Side-chain replacements in a minibinder against a Bacillota transcriptional regulator-like protein

The target is a transcriptional regulator-like protein from Bacillota.

Target sequence: MIYGHTVNRTARKFSKYLNELLDPLGLFSSQWGVILCLHDRGPCSQTELCEYLSVEAPTMTRTLARLEKIGYVERRRAKDRRAYHVSLTPHAMEMLGVWTQASEMTESIALKGIDDKDLEVFNKVLDQMNRNLDRQFAKVPKET

Starting binder: MPRFVRLLLLAAELFLPEDEARVASRKTLEIARRGGGAAADGIEEYGEEVFSYIRENVPMPENDRAMLDGYGKRLRQWIEEYREENA

This is the structural model for those sequences.
Amino acid sequence: MIYGHTVNRTARKFSKYLNELLDPLGLFSSQWGVILCLHDRGPCSQTELCEYLSVEAPTMTRTLARLEKIGYVERRRAKDRRAYHVSLTPHAMEMLGVWTQASEMTESIALKGIDDKDLEVFNKVLDQMNRNLDRQFAKVPKET
Amino acid sequence: MPRFVRLLLLAAELFLPEDEARVASRKTLEIARRGGGAAADGIEEYGEEVFSYIRENVPMPENDRAMLDGYGKRLRQWIEEYREENA
């Protein structure tokens, strides 16, 4: 078994199903990811969003333009910056409950029949794998 | 499969109890097998029946009801789009 392939395939299934639930509501999962990030972290620059979500700048530009056009995000020039900060509109804040419910339904369906003890072990395993990989990325050559 | 068919299947799965969802899904697929405009006409009629039944008989929180209403509106929209594309 190649665990990296299994993890990636499962992540794609989560995204695919969430897209099905969000599509009738006028969203894609990538748009929800941006909205959720802005809700959790507050206003962000486009660069920060690209970093947080691991999305390339051209793709983020198109996503933000679409979200702005449909009235879910707005851009404001930061006081001491040349770049704009992106924030949720009041309309998006009103819709969060519906989109969150779609996300929670996706979660509930995927986790059906899985015991809480198994989920606790699963989280510990994922945390350890994330720490192991993060440690490798932090091995940028240093003179110390 | 046309996306208006998939939407009705999804709504049945999400908002109906399991036994009723299974019945609704089977009937939806049977109607869809008619193909083309006949499928669109049948899904429009049956979809209205399903959404009305859920609204009247299935208690749900406010956000679930808002999802249901959004799905119902989108079903009508996607059927209209299908008819325009296949006129």

All structures and binding effects here come from computation, not from measurement.

1. With the starting binder as the reference, the first mutant changes leucine 10 to methionine and arginine 74 to glutamate. Leu10, in helix 1, touches target Leu21; Arg74, in helix 4, rests on target Pro24 and hydrogen-bonds to its backbone. The pair is predicted to be deleterious. No reliable complex emerges; glutamate cannot donate that hydrogen bond, but either replacement could be responsible.

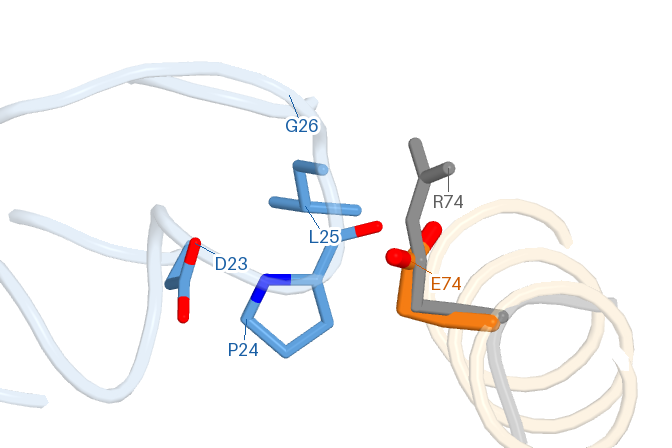
Arginine 74 to glutamate, overlaid on the reference pose near target Pro24, with the old side chain gray, the new one orange and target residues blue. Each close-up shows one of several predicted models, with close polar atoms joined by dashes; the description keeps to bonds found in a majority of the models.

2. This mutant changes arginine 6 to isoleucine, leucine 14 to phenylalanine and arginine 74 to methionine. On the target, these residues respectively form a salt bridge with Glu20, contact Leu21 and Met105, and hold Pro24. It comes out behind in the prediction. Its placement is uncertain, though losing both arginines' polar interactions is a plausible cost.

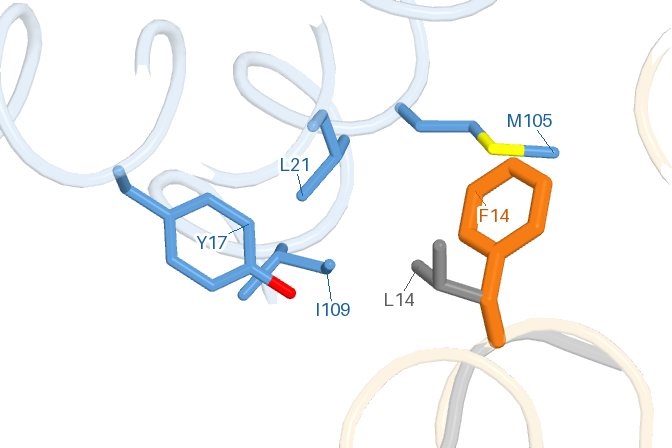
Leucine 14 to phenylalanine, overlaid on the reference pose near target Leu21 and Met105.

3. Changing only leucine 10 to phenylalanine, against target Leu21, has a negative predicted effect. The binder has no dependable docking position, perhaps because the ring is too bulky here.

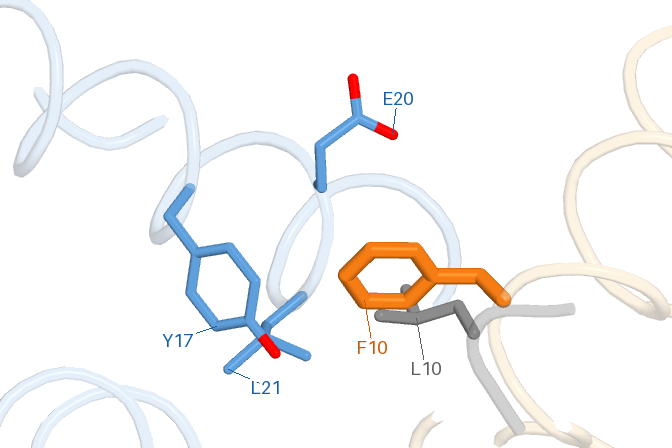
Leucine 10 to phenylalanine beside target Tyr17, Glu20 and Leu21.

4. Helix 4 receives asparagine 63 to threonine and methionine 67 to tryptophan. Asn63 hydrogen-bonds to the backbone of target Gly97, while Met67 lies among target Leu25, Val98, Ala102 and Met105. The mutant underperforms in silico. Its contacts are unresolved, but rigid tryptophan may fit poorly where methionine can flex.

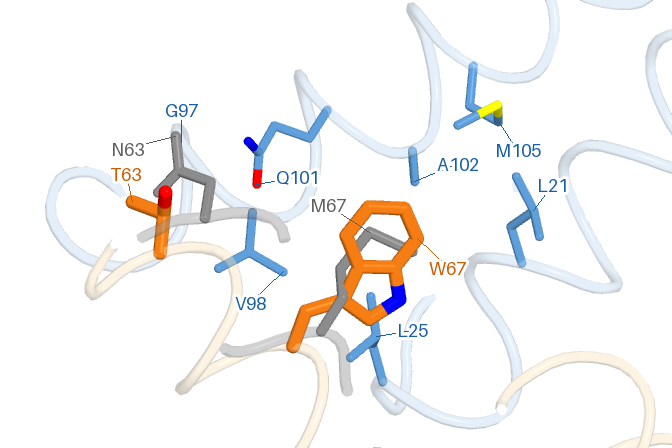
Methionine 67 to tryptophan and asparagine 63 to threonine near target Leu25, Gly97 and Met105.

5. Glutamate 13 to glutamine alters a helix 1 residue with no lasting target contact. The replacement is predicted to be neutral and is not kept. Glutamine finds no partner either, so this charge probably matters little.

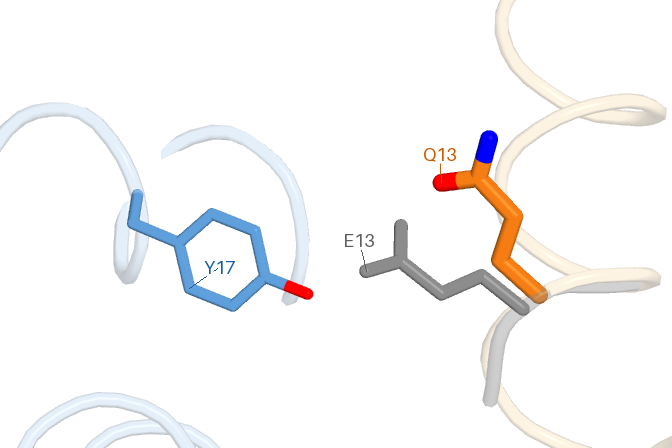
Glutamate 13 to glutamine, shown with target Tyr17.

6. Leucine 14 to phenylalanine, at target Leu21 and Met105, is paired with tryptophan 78 to histidine, at target Asp23 and Pro24. Together they are predicted to impair binding. Without a trustworthy pose, crowding at 14 and lost surface at 78 are only possibilities.

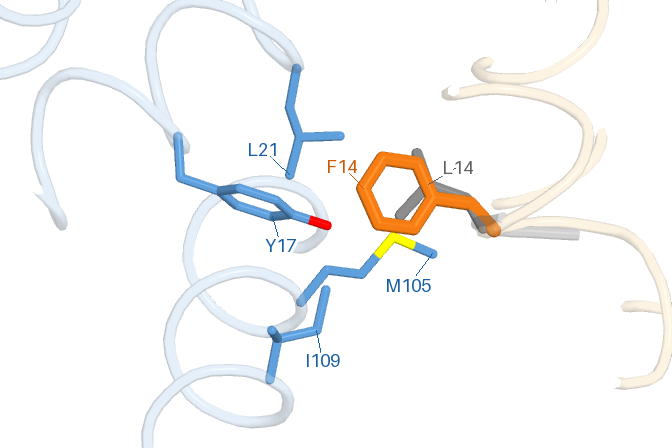
Leucine 14 to phenylalanine among target Tyr17, Leu21, Met105 and Ile109.

7. Next come leucine 10 to isoleucine, asparagine 63 to aspartate and tryptophan 78 to tyrosine, where the reference touches target Leu21, Gly97 and the Asp23–Pro24 pair, respectively. The predicted effect is negative. The modelled complex is too uncertain to show why.

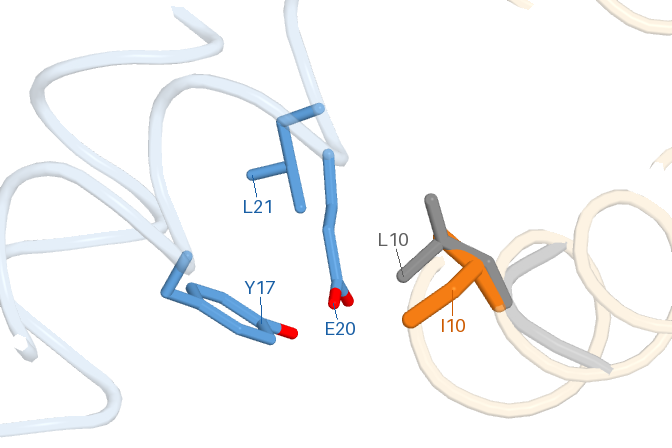
Leucine 10 to isoleucine, superimposed on the reference pose by target Glu20 and Leu21.

8. Glycine 70 to leucine changes a helix 4 residue that only grazes target Pro24. The mutant comes out far ahead in the prediction and becomes the reference. Leu70 settles against target Leu25 and Val98, although binder Tyr71 loses its packing against target Leu21. Leucine probably fills an empty hydrophobic space, and it may also steady the helix better than glycine.

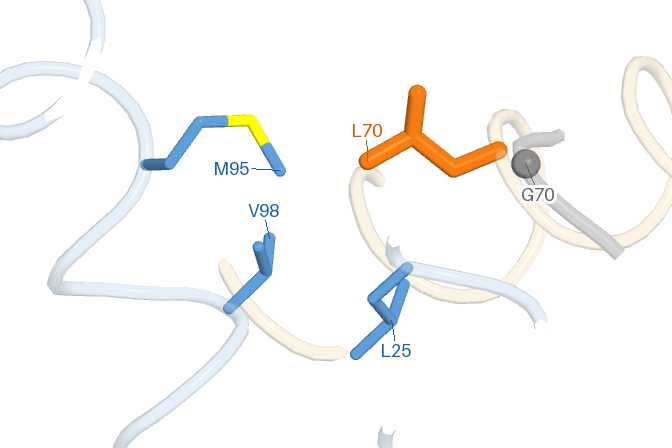
Glycine 70 to leucine with target Leu25, Met95 and Val98.

9. This mutant combines arginine 6 to histidine, alanine 66 to tryptophan and tyrosine 71 to alanine. Arg6 pairs with target Glu20, Ala66 brushes target Val98, and Tyr71 covers target Pro24 and Leu25 while hydrogen-bonding to the backbone of target Leu21. It is predicted to be strongly deleterious. No clear binding mode remains; removing the tyrosine is one suspect among the three.

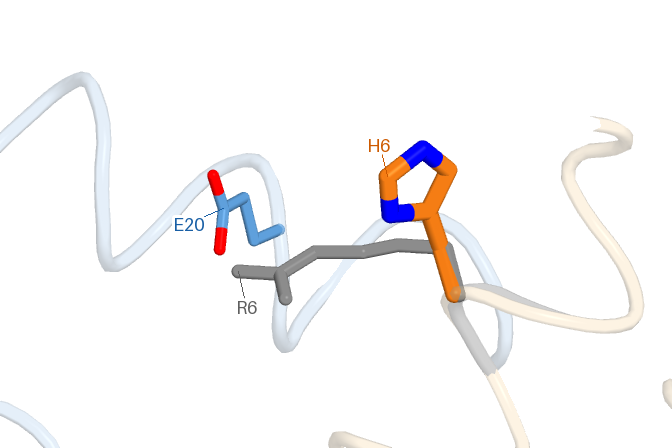
Arginine 6 to histidine, overlaid on the reference pose beside target Glu20.

10. The replacements are asparagine 63 to leucine and aspartate 64 to lysine. Asn63 now simply touches target Gly97, and Asp64 hydrogen-bonds to target Gln101. The pair is predicted to be beneficial and is carried forward. Leu63 still meets Gly97, while Lys64 gives up the hydrogen bond and lies along target Gln101 and Met105; binder Phe15 loses contact with that methionine. Lysine's long aliphatic stem may help, though its effect is not isolated.

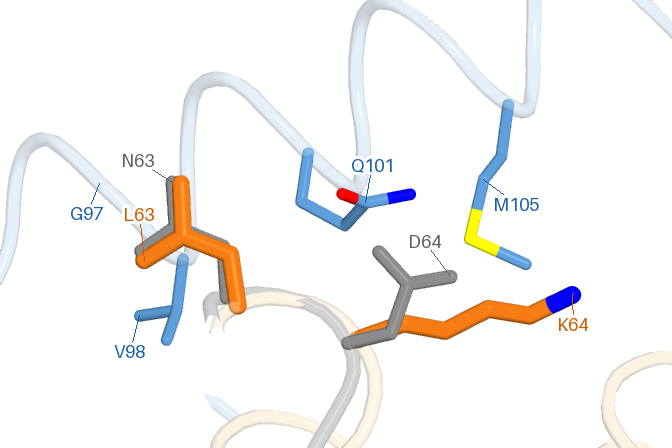
Asparagine 63 to leucine and aspartate 64 to lysine near target Gly97, Gln101 and Met105.

11. Here the changes are leucine 10 to alanine, methionine 67 to tyrosine and tyrosine 71 to arginine. All three original residues contact target Leu21, and the latter two also touch target Leu25. The mutant underperforms badly in silico. It cannot be placed reliably, plausibly because the central hydrophobic cluster is disrupted.

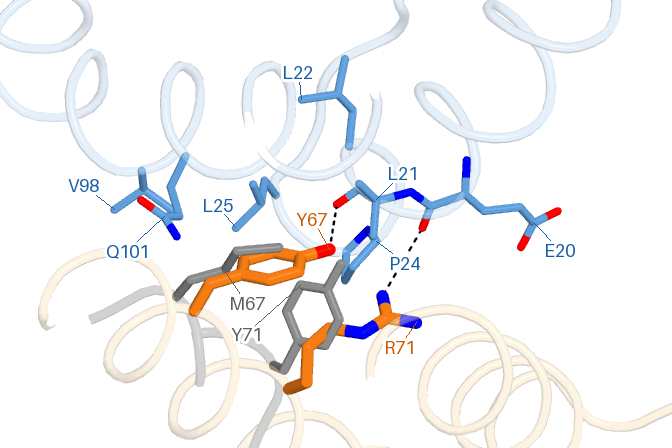
Methionine 67 to tyrosine and tyrosine 71 to arginine around target Leu21, Pro24 and Leu25.

12. Leucine 14 to valine, arginine 74 to methionine and tryptophan 78 to isoleucine arrive together. Leu14 meets target Leu21 and Met105, and the other two sit against target Pro24. The predicted effect is strongly negative. The geometry is unresolved, but shorter reach and a missing backbone hydrogen bond could both contribute.

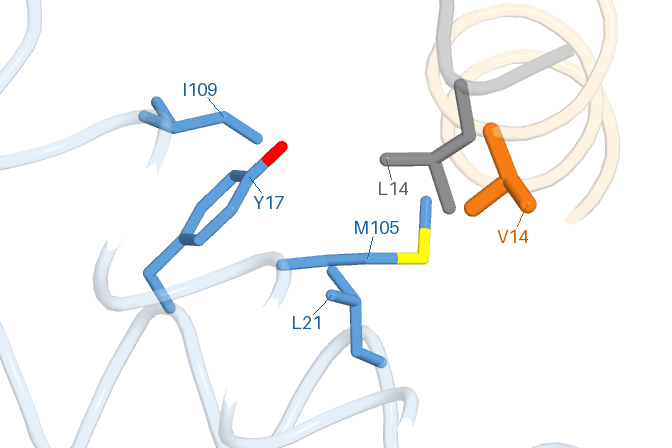
Leucine 14 to valine, superimposed on the reference pose near target Leu21 and Met105.

13. This mutant takes leucine 63 to asparagine, alanine 66 to arginine and lysine 73 to glutamate. Leu63 touches target Gly97, Ala66 scarcely reaches target Val98, and Lys73 has no stable target partner. It outperforms the reference in silico and replaces it. Arg66 leans on Val98 and hydrogen-bonds to the backbone of target Glu94, while contacts at 63 and 73 are unchanged. That makes arginine the likeliest contributor, without proving it.

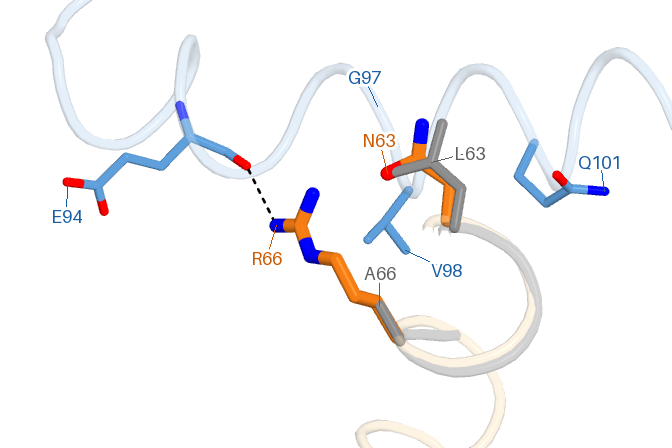
Leucine 63 to asparagine and alanine 66 to arginine with target Glu94, Gly97 and Val98.

14. Leucine 10 to asparagine, leucine 14 to methionine and tyrosine 71 to valine all alter residues contacting target Leu21. The mutant comes out far behind in the prediction. Asn10 trades Leu21 for a hydrogen bond to target Glu20, Met14 keeps its partners, and Val71 only skims target Leu25. Binder Met67 also loses Leu21, so the lost packing and tyrosine hydrogen bond probably outweigh the new polar contact.

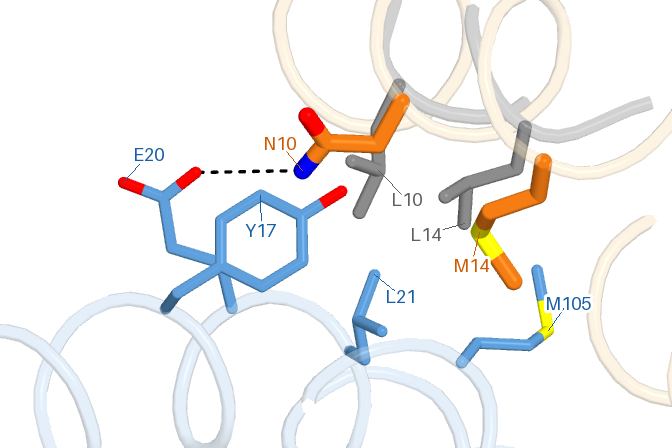
Leucine 14 to methionine and leucine 10 to asparagine beside target Glu20, Leu21 and Met105.

15. Arginine 26 to glutamate, in helix 2, and methionine 60 to leucine, in a loop, accompany leucine 70 to isoleucine. Only Leu70 consistently touches the target, at Leu25 and Val98. The predicted effect is neutral, and the reference stays. Ile70 retains both contacts and adds target Met95, while the other two remain uninvolved, suggesting that either aliphatic residue can fill this space.

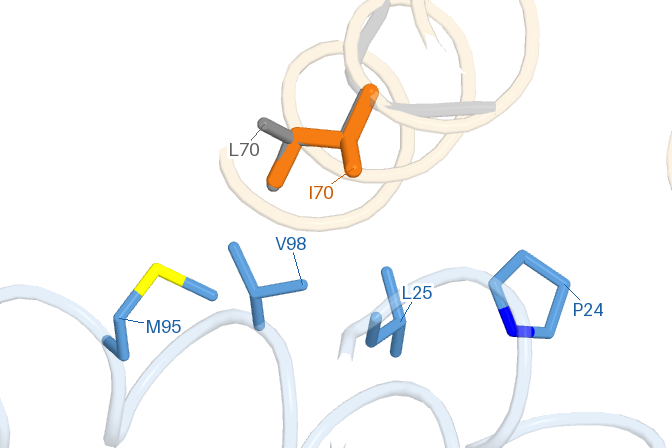
Leucine 70 to isoleucine with target Leu25, Met95 and Val98.

16. The next pair is lysine 64 to tyrosine and arginine 66 to phenylalanine. Lys64 contacts target Gln101 and Met105, and Arg66 engages target Glu94 and Val98. The pair is predicted to impair binding severely. Tyr64 and binder Asn63 gain hydrogen bonds to Gln101, and Phe66 touches target Met95 and Val98. However, the Glu94 bond disappears, Asn63 leaves target Gly97, and binder Met67 leaves target Leu21. The rings may shift helix 4 out of position.

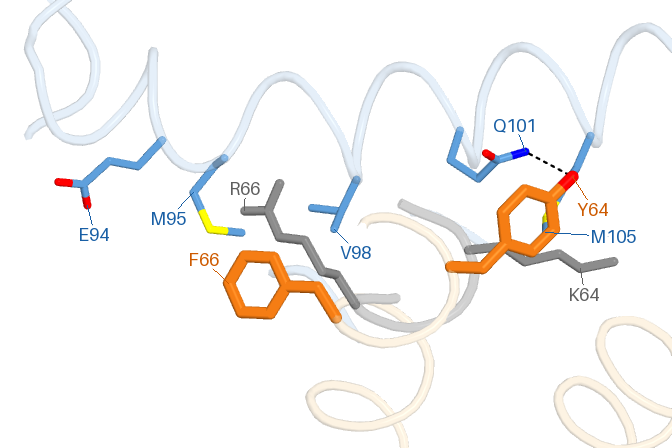
Arginine 66 to phenylalanine and lysine 64 to tyrosine near target Glu94, Val98 and Gln101.

17. Tyrosine 71 to asparagine replaces the ring that covers target Pro24 and Leu25 and bonds to the backbone of target Leu21. On its own, it is predicted to be strongly deleterious. Asn71 keeps only Pro24, and binder Met67 loses target Gln101. Asparagine is apparently too short to supply either the hydrogen bond or the full packing.

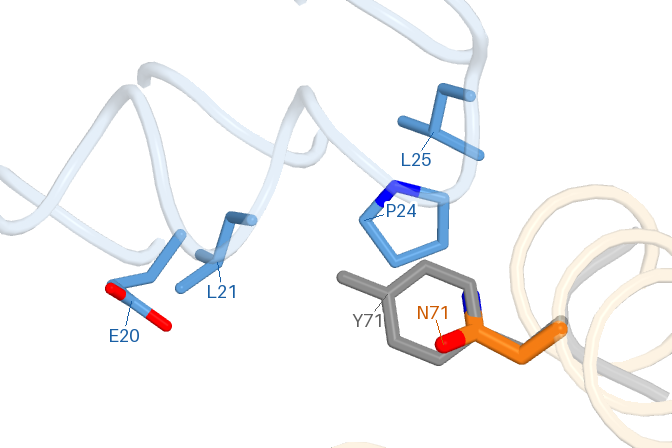
Tyrosine 71 to asparagine beside target Leu21, Pro24 and Leu25.

18. Tyrosine 71 to alanine starts from those same contacts. This mutant underperforms by a wide margin in silico. No convincing bound arrangement is found, consistent with the tyrosine acting as an anchor.

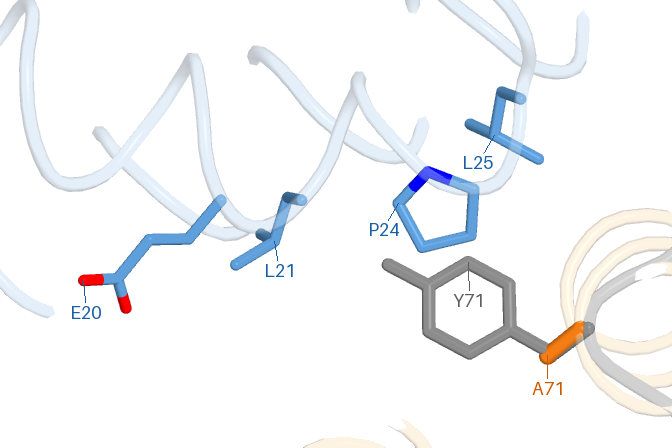
Tyrosine 71 to alanine, overlaid on the reference pose by target Leu21, Pro24 and Leu25.

19. For leucine 10 to valine, facing target Leu21, the predicted effect is negative. Val10 makes only glancing contact with target Glu20 and Leu21, probably for lack of reach. Since the larger phenylalanine also falls behind, the site seems to prefer leucine's size and shape.

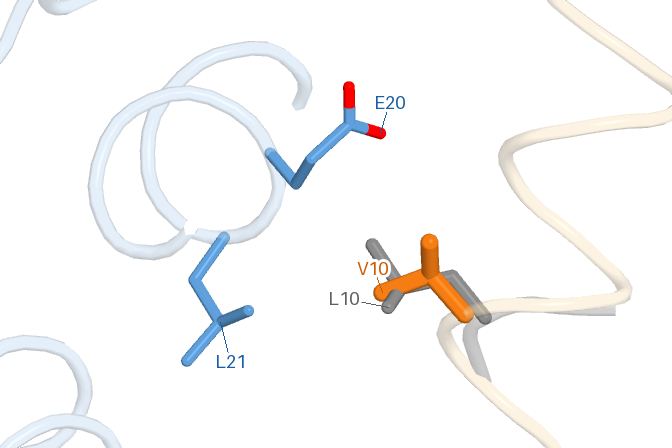
Leucine 10 to valine with target Glu20 and Leu21.

The best design overall is mutant 13, which comes out far ahead of the start in the prediction and has a confidently modelled interface. It carries aspartate 64 to lysine, alanine 66 to arginine, glycine 70 to leucine and lysine 73 to glutamate, with position 63 back to asparagine.

Final binder: MPRFVRLLLLAAELFLPEDEARVASRKTLEIARRGGGAAADGIEEYGEEVFSYIRENVPMPENKRRMLDLYGERLRQWIEEYREENA

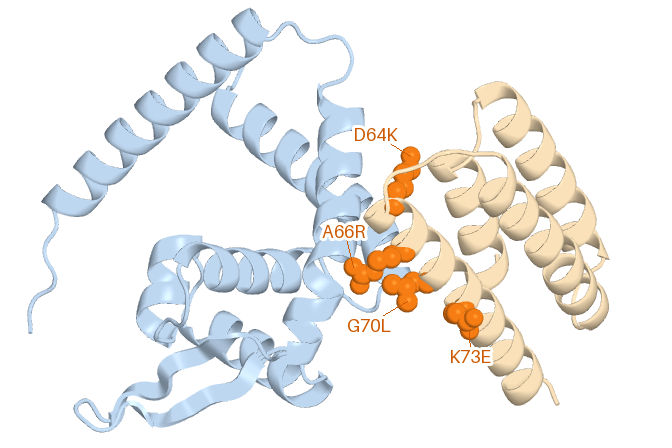
The final complex, with the target pale blue, the binder pale orange and side chains that differ from the start as orange spheres.

The predictions favor a binder that covers the target's hydrophobic patch of Leu21, Pro24, Leu25, Val98 and Met105. Single replacements give the clearest evidence: the binder does best with leucine at 10, a sizeable aliphatic residue at 70, and tyrosine at 71, which offers both ring packing and a bond to the target backbone.

Less directly, combined replacements support keeping binder Leu14 and Met67 in the hydrophobic center, and Arg74 and Trp78 around target Pro24. They also favor long, flexible lysine and arginine at binder positions 64 and 66. The predictions argue against leaving glycine at 70, shortening residue 10 or 71, and introducing aromatic rings at 10 or at 64 and 66 together. Rings at 14 and 67 also look unfavorable, though they appear only alongside other replacements.